Designing a nanobody against a haloacid dehalogenase-like hydrolase

A tyrosine, with a broad ring for packing and a hydroxyl for hydrogen bonding, sits one helical turn from a glutamate on this target, a haloacid dehalogenase-like hydrolase from the Terrabacteria group. The binder was a nanobody (VHH), whose three recognition loops are called CDR1, CDR2 and CDR3. Every structure and binding outcome here was computed, and none was measured.

Target sequence: MKKYILFDHDGVLVDTEFWYYKAGERALADIGFTLDKDQYLRDMTQSLGTWSQARAAGIDEQTISKQREVRNVYYQEYLRTEAIEIEGVVEALAELSKYVRMPS

Starting nanobody: QVQLQESGGGLVQAGGSLRLSCAASGYSISGYTIGWYRQAPGKEREFVAAIFTSGDTRYADSVKGRFTISRDNAKNTVYLQMNSLKPEDTAVYYCAALDLPSETWKYWGQGTQVTVSS

In silico complex, binder last:
């Protein structure tokens, strides 16, 4: 399940692990491999990384190396885009809270 | 970057419970996947449990049903609740934070000793 972390402009905290996974998923989809999320989480706890499933399926190291660079680009794009969207949500929530707080 | 400090270790009788804490400083713990590892004398360091930023958790088979990992972002701390402790749980317990670019556990605490007596 996707999870957003709210933050202000200077203290940006994004759900970086979710977008790191999405970037890897996209980079593997580019070469026709569907990343299994449950196995991905298991692999990460064992320091096997994003590419262990693809490697086990016979994808060569040169292709993996290229797609790792592509994943890094996608990841940075997601982080930048999501930080902007989350900042807007924080501003909207702060504005809405004025109407919920009752003046005494 | 993130600095981690474990606490809560000690001596406990078999069947007892302990709660370990992994307190973070420098950065918010909510941005990190946090794991617990342990190392008994003469053995390799082994995975115990992890909590992902999503809230998903993973456990080693040897601790499933007995240990629970949890996160309290307000206290900037991750906990390991250890119940039904056994002598084979005796080890130094380390918390660690996952570094996404390297896909490795890069940031480690100093460790806390847990000793389970018969």
């Amino acid at each position: 399940m996707k999870k957003y972390i709210l933050f202000d402009h200077d203290g940006v905290l994004v759900d970086t692990e979710f977008w790191y996974y999405k970037a890897g998923e996209r980079a593997l989809a580019d070469i026709g491999f569907t990343l299994d999320k449950d196995q991905y989480l298991r692999d990460m706890t064992q320091s096997l990384g994003t590419w262990s499933q693809a490697r086990a399926a016979g994808i060569d190291e040169q292709t993996i190396s290229k797609q790792r660079e592509v994943r890094n680009v996608y990841y940075q794009e997601y982080l930048r885009t999501e930080a902007i969207e989350i900042e807007g949500v924080v501003e909207a929530l702060a504005e809405l809270s004025k109407y919920v707080r009752m003046p005494s | 970057q993130v600095q981690l400090q474990e606490s809560g270790g000690g001596l406990v009788q078999a069947g007892g419970s302990l709660r370990l804490s992994c307190a973070a400083s420098g950065y918010s713990i909510s941005g990190y996947t946090i794991g617990w590892y342990r190392q008994a004398p003469g053995k390799e360091r082994e995975f115990v449990a992890a909590i992902f930023t999503s809230g998903d958790t993973r456990y080693a088979d040897s601790v499933k049903g007995r240990f629970t990992i949890s996160r309290d972002n307000a206290k900037n701390t991750v906990y390991l609740q250890m119940n039904s402790l056994k002598p084979e749980d005796t080890a130094v317990y380390y918390c660690a934070a996952l570094d996404l670019p390297s896909e490795t556990w890069k940031y480690w605490g100093q460790g806390t000793q847990v000793t389970v007596s018969s």

Numbering runs sequentially along each chain and follows no antibody scheme. Each mutant was compared with the parent sequence, meaning the best design up to that point.

The first mutant put tyrosine in place of Phe52 in CDR2. The starting nanobody could not be placed reliably on the target, so the old ring had no known partners. The swap was expected to reduce affinity. With the mutant's placement also uncertain, no contact explained the cost of the added hydroxyl.

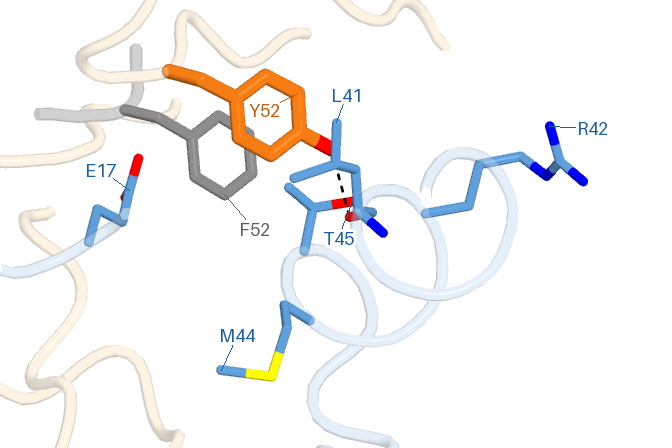
Tyrosine (orange) in place of the binder's Phe52 (gray), with target residues including Glu17, Leu41 and Thr45 in blue. Dashes in these pictures mark polar contacts in a single prediction; a bond that most other predictions lack is treated as absent in the text.

Next came methionine in place of Pro101 in CDR3, another residue without assignable contacts. This was expected to enhance affinity, and the mutant became the parent sequence. The nanobody now had a defined position, although Met101 only grazed the target's Tyr20. So light a contact explained little; removing proline's backbone constraint may have let the loop fit better.

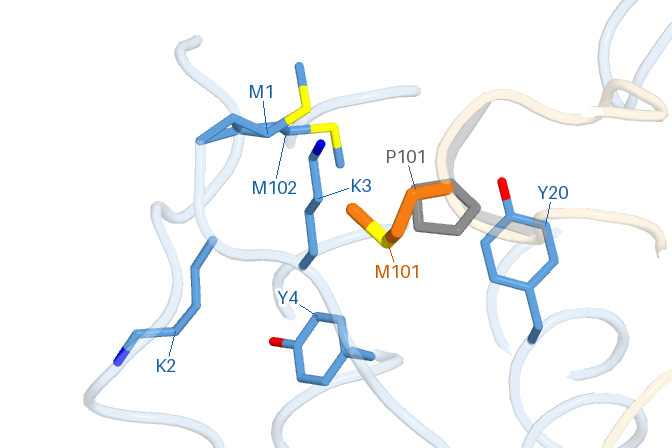
Methionine in place of Pro101, with target Tyr4 and Tyr20 and the old binder overlaid on the new pose.

Tyrosine was then tried in place of Arg58 in CDR2. On the target, that arginine formed a salt bridge with Asp38 and leaned on Leu41, but lay close to the like charge of Arg42. Affinity was expected to fall. The tyrosine rested against target Arg42 and Thr45, so perhaps it gave up one charge pairing without supplying another.

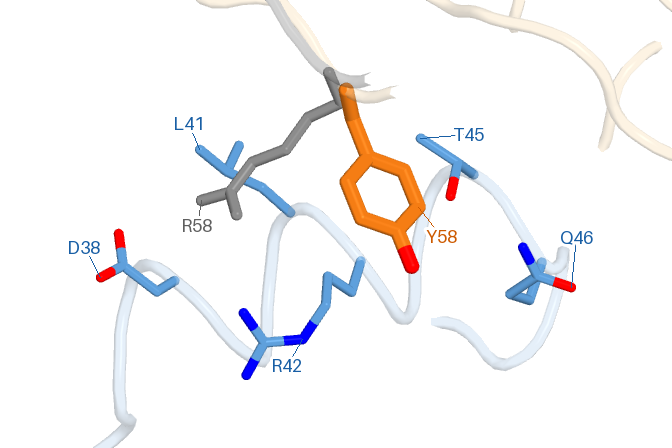
Tyrosine in place of Arg58, with target Asp38, Leu41, Arg42 and Thr45.

In CDR1, tyrosine went in place of Ser28, which had no lasting contact with the target. Predicted affinity stayed about the same, and the swap was not kept. The tyrosine found no partner either, and a new hydrogen bond from the binder's Thr53 to target Asp15 brought no evident gain.

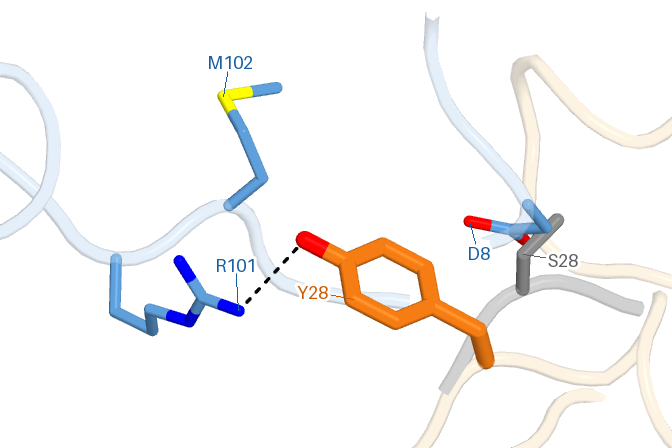
Tyrosine in place of Ser28, with target Asp8, Arg101 and Met102.

Another mutant had tyrosine in place of Thr53, a CDR2 residue that hydrogen-bonded to target Glu17 through both side chain and backbone. It was expected to reduce affinity. The ring lay against target Asp15 and Glu17, and the backbone bond survived, but the side-chain bond was gone. Aromatic packing was probably poor compensation for a well-placed hydroxyl beside a carboxylate.

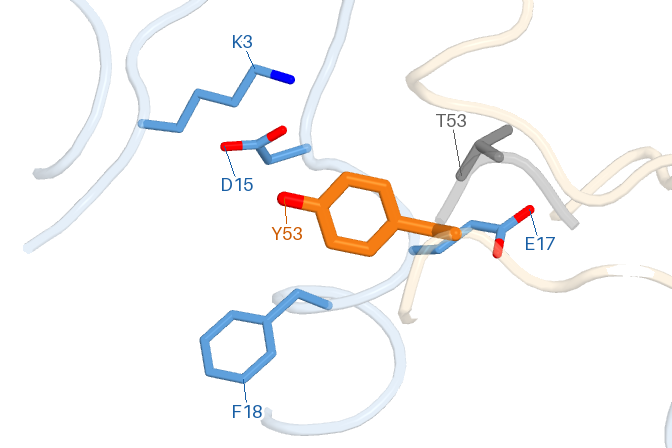
Tyrosine in place of Thr53, with target Asp15, Glu17 and Phe18.

Serine in place of Thr104 removed a methyl group from a CDR3 residue resting on target Ser47. This was expected to leave affinity essentially unchanged, and the parent sequence stood. The serine only brushed Ser47, suggesting that the lost packing had been worth little.

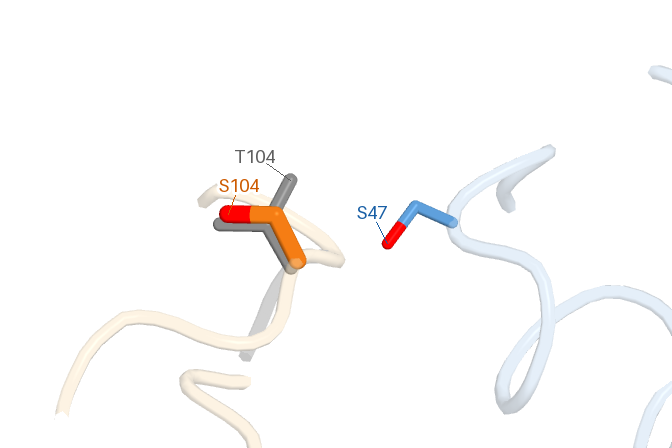
Serine in place of Thr104, with target Ser47.

The next mutant combined lysine in place of Thr33, phenylalanine in place of Ser54, glutamine in place of Arg58 and leucine in place of Glu103. Thr33 in CDR1 had hydrogen-bonded to target Glu17, Ser54 in CDR2 had skimmed the same residue, and Arg58 had paired with target Asp38. Glu103 in CDR3 had a whole network on the target: a salt bridge with Arg71, hydrogen bonds to Tyr20 and to the side chain and backbone of Thr50, and packing against Tyr20, Met44 and Gly49. Together the swaps were expected to reduce affinity greatly, and no reliable complex emerged. Leucine could not have made those polar bonds, but any of the swaps may have contributed.

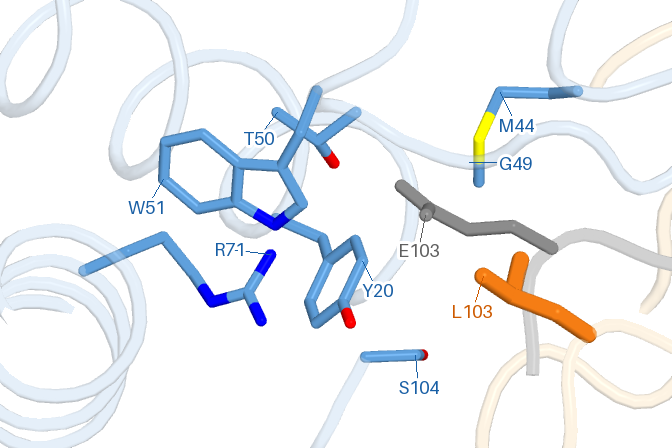
Leucine in place of Glu103, with target Tyr20, Met44, Thr50 and Arg71.

Asparagine in place of Glu103 changed only the residue at the centre of that network. Predicted affinity dropped sharply, and the nanobody again lacked a settled position. Asparagine is polar but shorter and neutral, so the pocket by target Thr50 and Arg71 probably depended on glutamate's reach, its charge, or both.

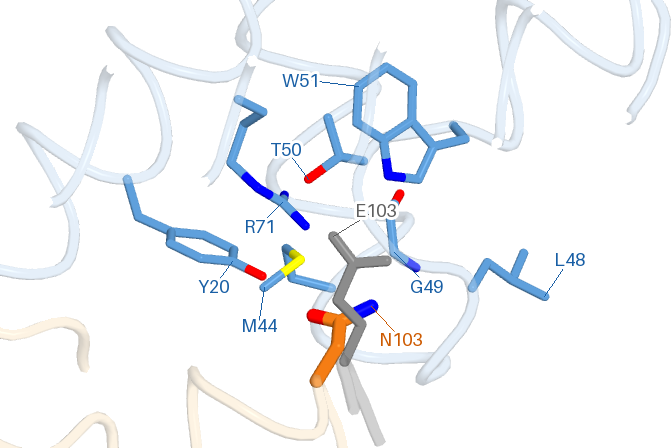
Asparagine in place of Glu103, with target Tyr20, Gly49, Thr50 and Arg71.

Then came tryptophan in place of Ser30, arginine in place of Thr53, glutamine in place of Glu103 and alanine in place of Trp105. Ser30 in CDR1 had grazed target Leu6, while Thr53 and Glu103 held the bonds already described. Trp105 in CDR3 had lain against target Thr45 and hydrogen-bonded to its backbone. The set was expected to reduce affinity severely and gave no trustworthy pose. Disturbing several attachment points at once was the likely cause, though their shares could not be separated.

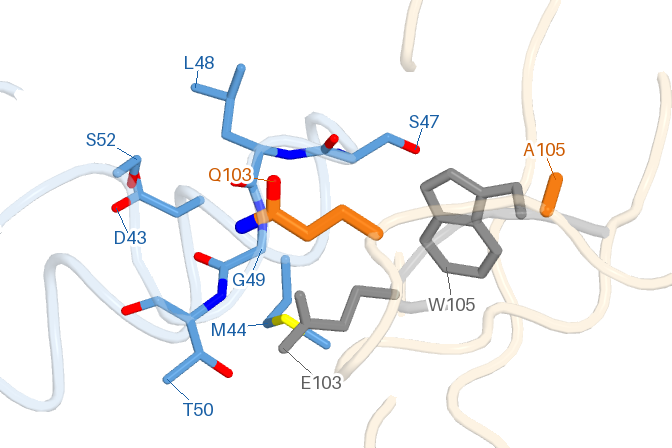
Glutamine in place of Glu103 and alanine in place of Trp105, overlaid on the earlier pose with target Met44, Ser47 and Thr50.

Another combination put arginine in place of Tyr27, tyrosine in place of Gly31, aspartate in place of Ser54 and tyrosine in place of Lys106. Apart from Ser54's faint touch on target Glu17, none of these loop residues had a consistent partner. A large reduction in affinity was expected, and the complex could not be modelled with confidence. The old contacts did not explain this. An altered CDR1 shape or an acid too near target Glu17 were only possibilities.

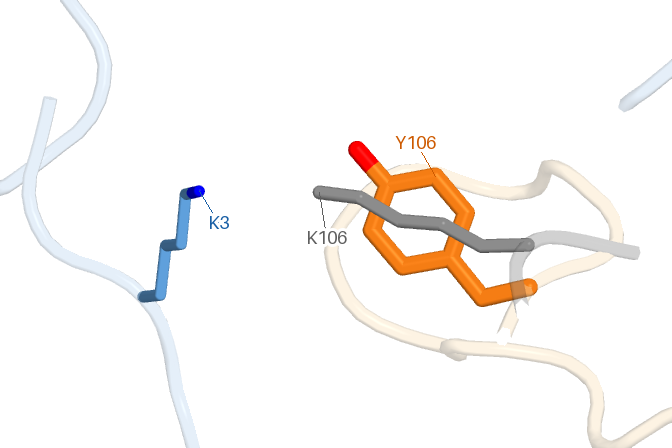
Tyrosine in place of Lys106, overlaid on the earlier pose with target Lys3.

The following mutant carried tryptophan in place of Ser30, histidine in place of Thr33, valine in place of Leu100 and histidine in place of Glu103. Leu100 in CDR3 had nestled against target Thr16, Glu17 and Tyr20, with a backbone hydrogen bond to Tyr20; the others had the contacts given above. Affinity was expected to stay about level, and the swaps were not adopted.

The nanobody sat differently, however. Trp30 lay on target Ile5 and Leu93, His33 hydrogen-bonded to target Thr16 and Glu17, and the Val100 backbone bonded to target Tyr75. His103 bonded to target Glu17 and packed against it, Tyr20 and Tyr75. These new contacts apparently offset the loss of the glutamate, which did not mean histidine could replace it in the original pose.

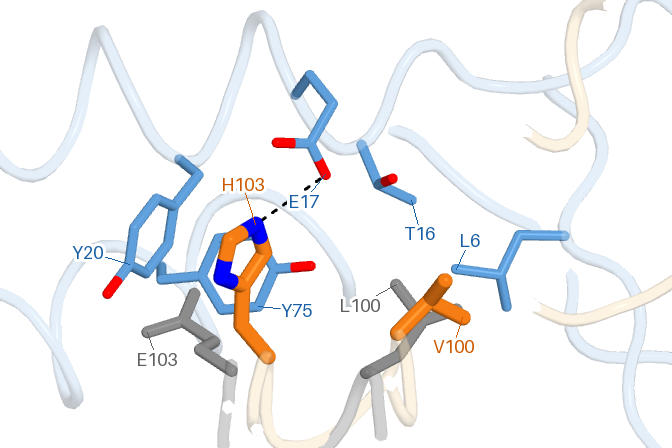
Histidine in place of Glu103 and valine in place of Leu100, with target Glu17, Tyr20 and Tyr75 and the old binder overlaid on the new pose.

Leucine was tried in place of Phe52, whose ring lay against target Leu41 and Thr45 in the parent sequence. The swap was expected to reduce affinity greatly, and it left the binding position unresolved. Since leucine is also hydrophobic, the patch seemed to need the size and flat face of a phenyl ring.

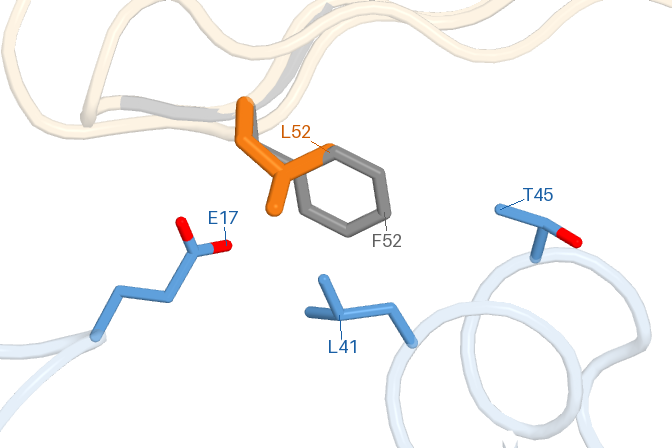
Leucine in place of Phe52, overlaid on the earlier pose with target Glu17, Leu41 and Thr45.

Tyrosine in place of Leu100 changed the side chain tucked against target Thr16, Glu17 and Tyr20. The prediction was a steep loss of affinity, with no dependable pose. A longer, rigid ring may not have fitted the space that leucine filled.

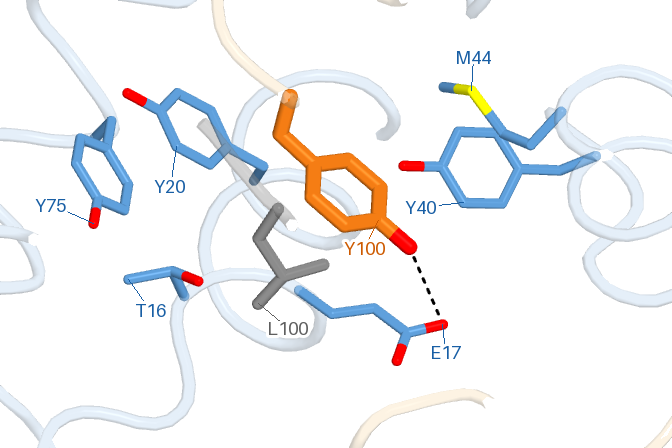
Tyrosine in place of Leu100, with target Thr16, Glu17, Tyr20 and Tyr75.

Arginine in place of Thr33 brought a positive charge to a position that hydrogen-bonded to target Glu17. It was expected to reduce affinity heavily, and the nanobody could no longer be placed. Although the charges were complementary, there was probably too little room for so long a side chain.

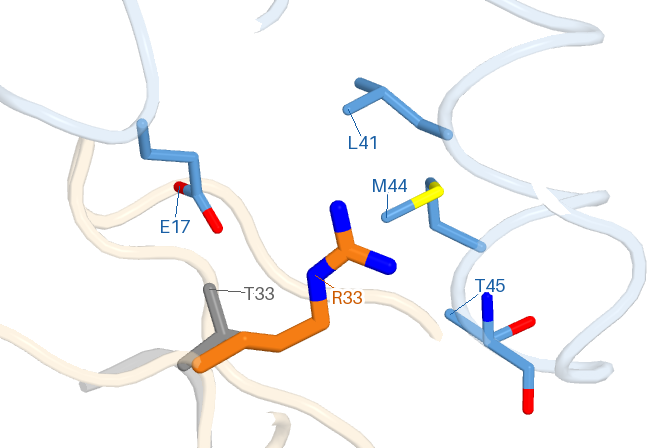
Arginine in place of Thr33, overlaid on the earlier pose with target Glu17, Leu41 and Met44.

Valine in place of Thr33 kept the branched shape while removing the hydroxyl that bonded to target Glu17. Little change in affinity was expected, and threonine stayed. Valine simply rested against Glu17, suggesting that compact size mattered more here than the hydrogen bond.

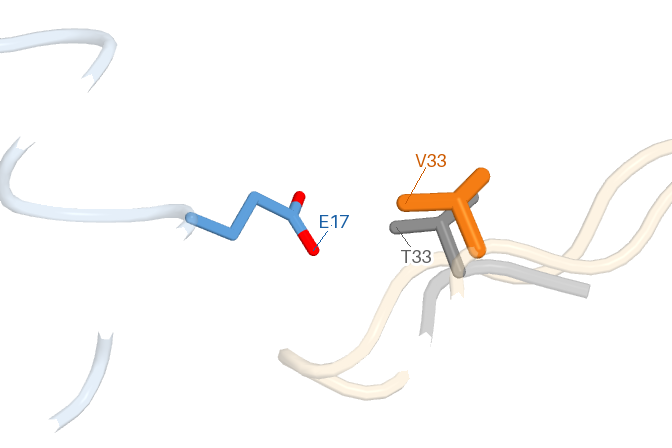
Valine in place of Thr33, with target Glu17.

Arginine then went in place of Ser30, which had only a glancing contact with target Leu6. This swap was expected to enhance affinity and entered the parent sequence. Arg30 packed against target Asp8 and formed a salt bridge with it, the likely source of the gain. The bond from Thr53 to target Asp15 also appeared, but it had arisen earlier without benefit.

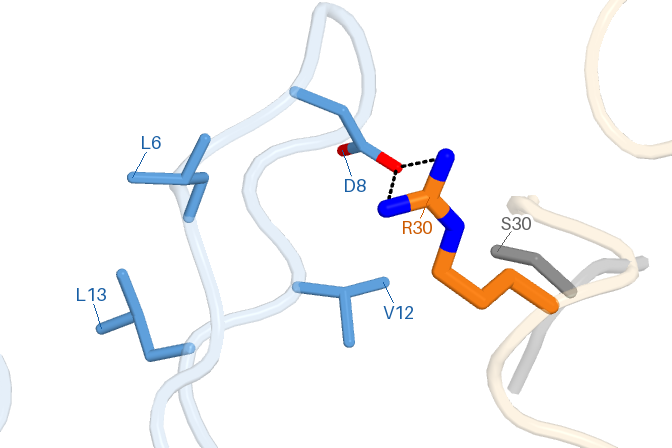
Arginine in place of Ser30, with target Leu6 and Asp8.

The next mutant had alanine in place of Thr33, arginine in place of Ser54, glutamate in place of Arg58 and aspartate in place of Thr104. Beforehand, Thr33 bonded to target Glu17, Ser54 had no stable partner, Arg58 paired with target Asp38 close to target Arg42, and Thr104 just reached target Ser47. The combination was expected to enhance affinity greatly, and all four swaps were carried forward.

Ala33 hardly met target Glu17, but Arg54 formed a salt bridge with target Asp15 and lay against target Phe18. Glu58 packed along target Leu41, Arg42 and Thr45, and Asp104 hydrogen-bonded to target Ser47. Elsewhere in the binder, Asp56 gained a salt bridge with target Lys37, Phe52 reached target Met44, and Trp105 moved its hydrogen bond from the backbone of target Thr45 to that of Met44. Better charge matching along CDR2 was a plausible explanation, although no single swap could be credited.

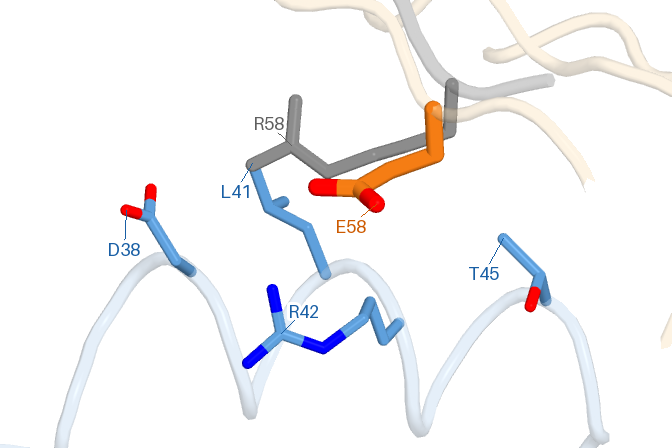
Glutamate in place of Arg58, with target Asp38, Leu41, Arg42 and Thr45.

On that background came phenylalanine in place of Tyr27, glutamine in place of Thr53, aspartate in place of Glu103 and tyrosine in place of Asp104. Tyr27 had no regular partner, Thr53 bonded to target Asp15 and Glu17, Glu103 held its network, and Asp104 bonded to target Ser47. This mutant was expected to reduce affinity.

Phe27 remained unengaged, Gln53 hydrogen-bonded to target Thr16 and Glu17, and Tyr104 scarcely met target Ser47. Asp103 touched target Gly49 and made a backbone bond to Ser47, but lost the links to target Tyr20, Thr50 and Arg71. The binder's Ala33 gained a backbone bond to target Glu17, and its Leu98 took over from Trp105 in packing against target Met44. The shorter acid at 103 was a reasonable suspect, though it was not tested alone.

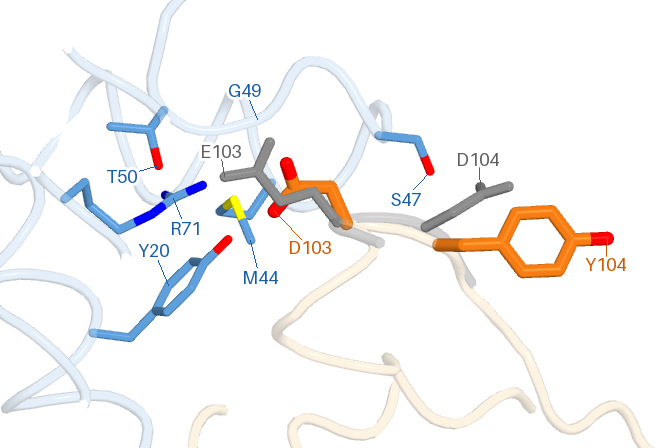
Aspartate in place of Glu103 and tyrosine in place of Asp104, with target Tyr20, Ser47, Thr50 and Arg71.

Glycine in place of Phe52 removed a side chain that by now touched target Glu17, Leu41, Met44 and Thr45. Affinity was expected to fall a long way. Gly52 made only slight contact with target Glu17 and Trp105 lost its packing against target Met44, while Arg54 added packing against target Asp15. Deleting the ring probably left a gap in the interface.

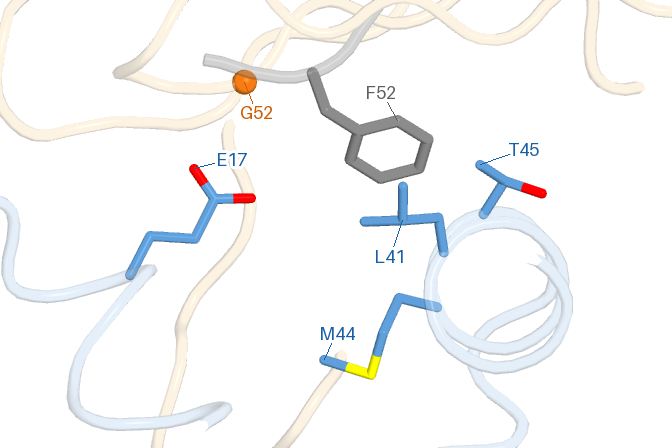
Glycine in place of Phe52, with target Glu17, Leu41, Met44 and Thr45.

The best design overall differed from the start by Arg30, Ala33, Arg54, Glu58, Met101 and Asp104. It had a confidently modelled interface and was expected to bind far more strongly than the starting nanobody.

Final sequence: QVQLQESGGGLVQAGGSLRLSCAASGYSIRGYAIGWYRQAPGKEREFVAAIFTRGDTEYADSVKGRFTISRDNAKNTVYLQMNSLKPEDTAVYYCAALDLMSEDWKYWGQGTQVTVSS

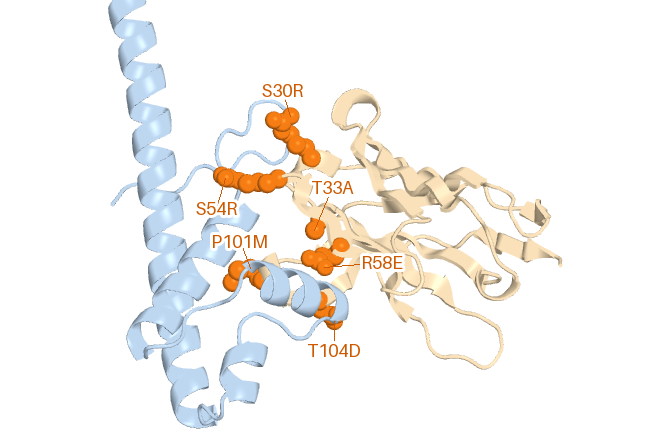
The final complex, with the target pale blue, the binder pale orange and the side chains that differ from the start as orange spheres.

In the binder's CDR3, the predictions favored glutamate at 103, long enough to reach target Tyr20, Thr50 and Arg71. Around it they favored hydrophobic side chains: Leu100 against target Thr16, Glu17 and Tyr20, Met101 against target Tyr20 and Tyr75, and Trp105 against target Met44 and Thr45. Asp104 added a hydrogen bond to target Ser47, and the framework's Tyr37 and Phe47 also met target Thr45.

In CDR2 they favored phenylalanine at 52 and threonine's small hydroxyl-bearing side chain at 53. The preferred charges mirrored the target's, with Arg54 facing its Asp15, Asp56 facing its Lys37 and Glu58 beside its Arg42. In CDR1, a compact residue suited position 33. Arginine at 30 helped when introduced, although its salt bridge was not among the final contacts.

For this pose, the predictions argued against shortening or neutralizing the binder's Glu103, replacing Phe52 even with a similar residue, putting tyrosine at 53, 58 or 100, and placing a long basic side chain at 33.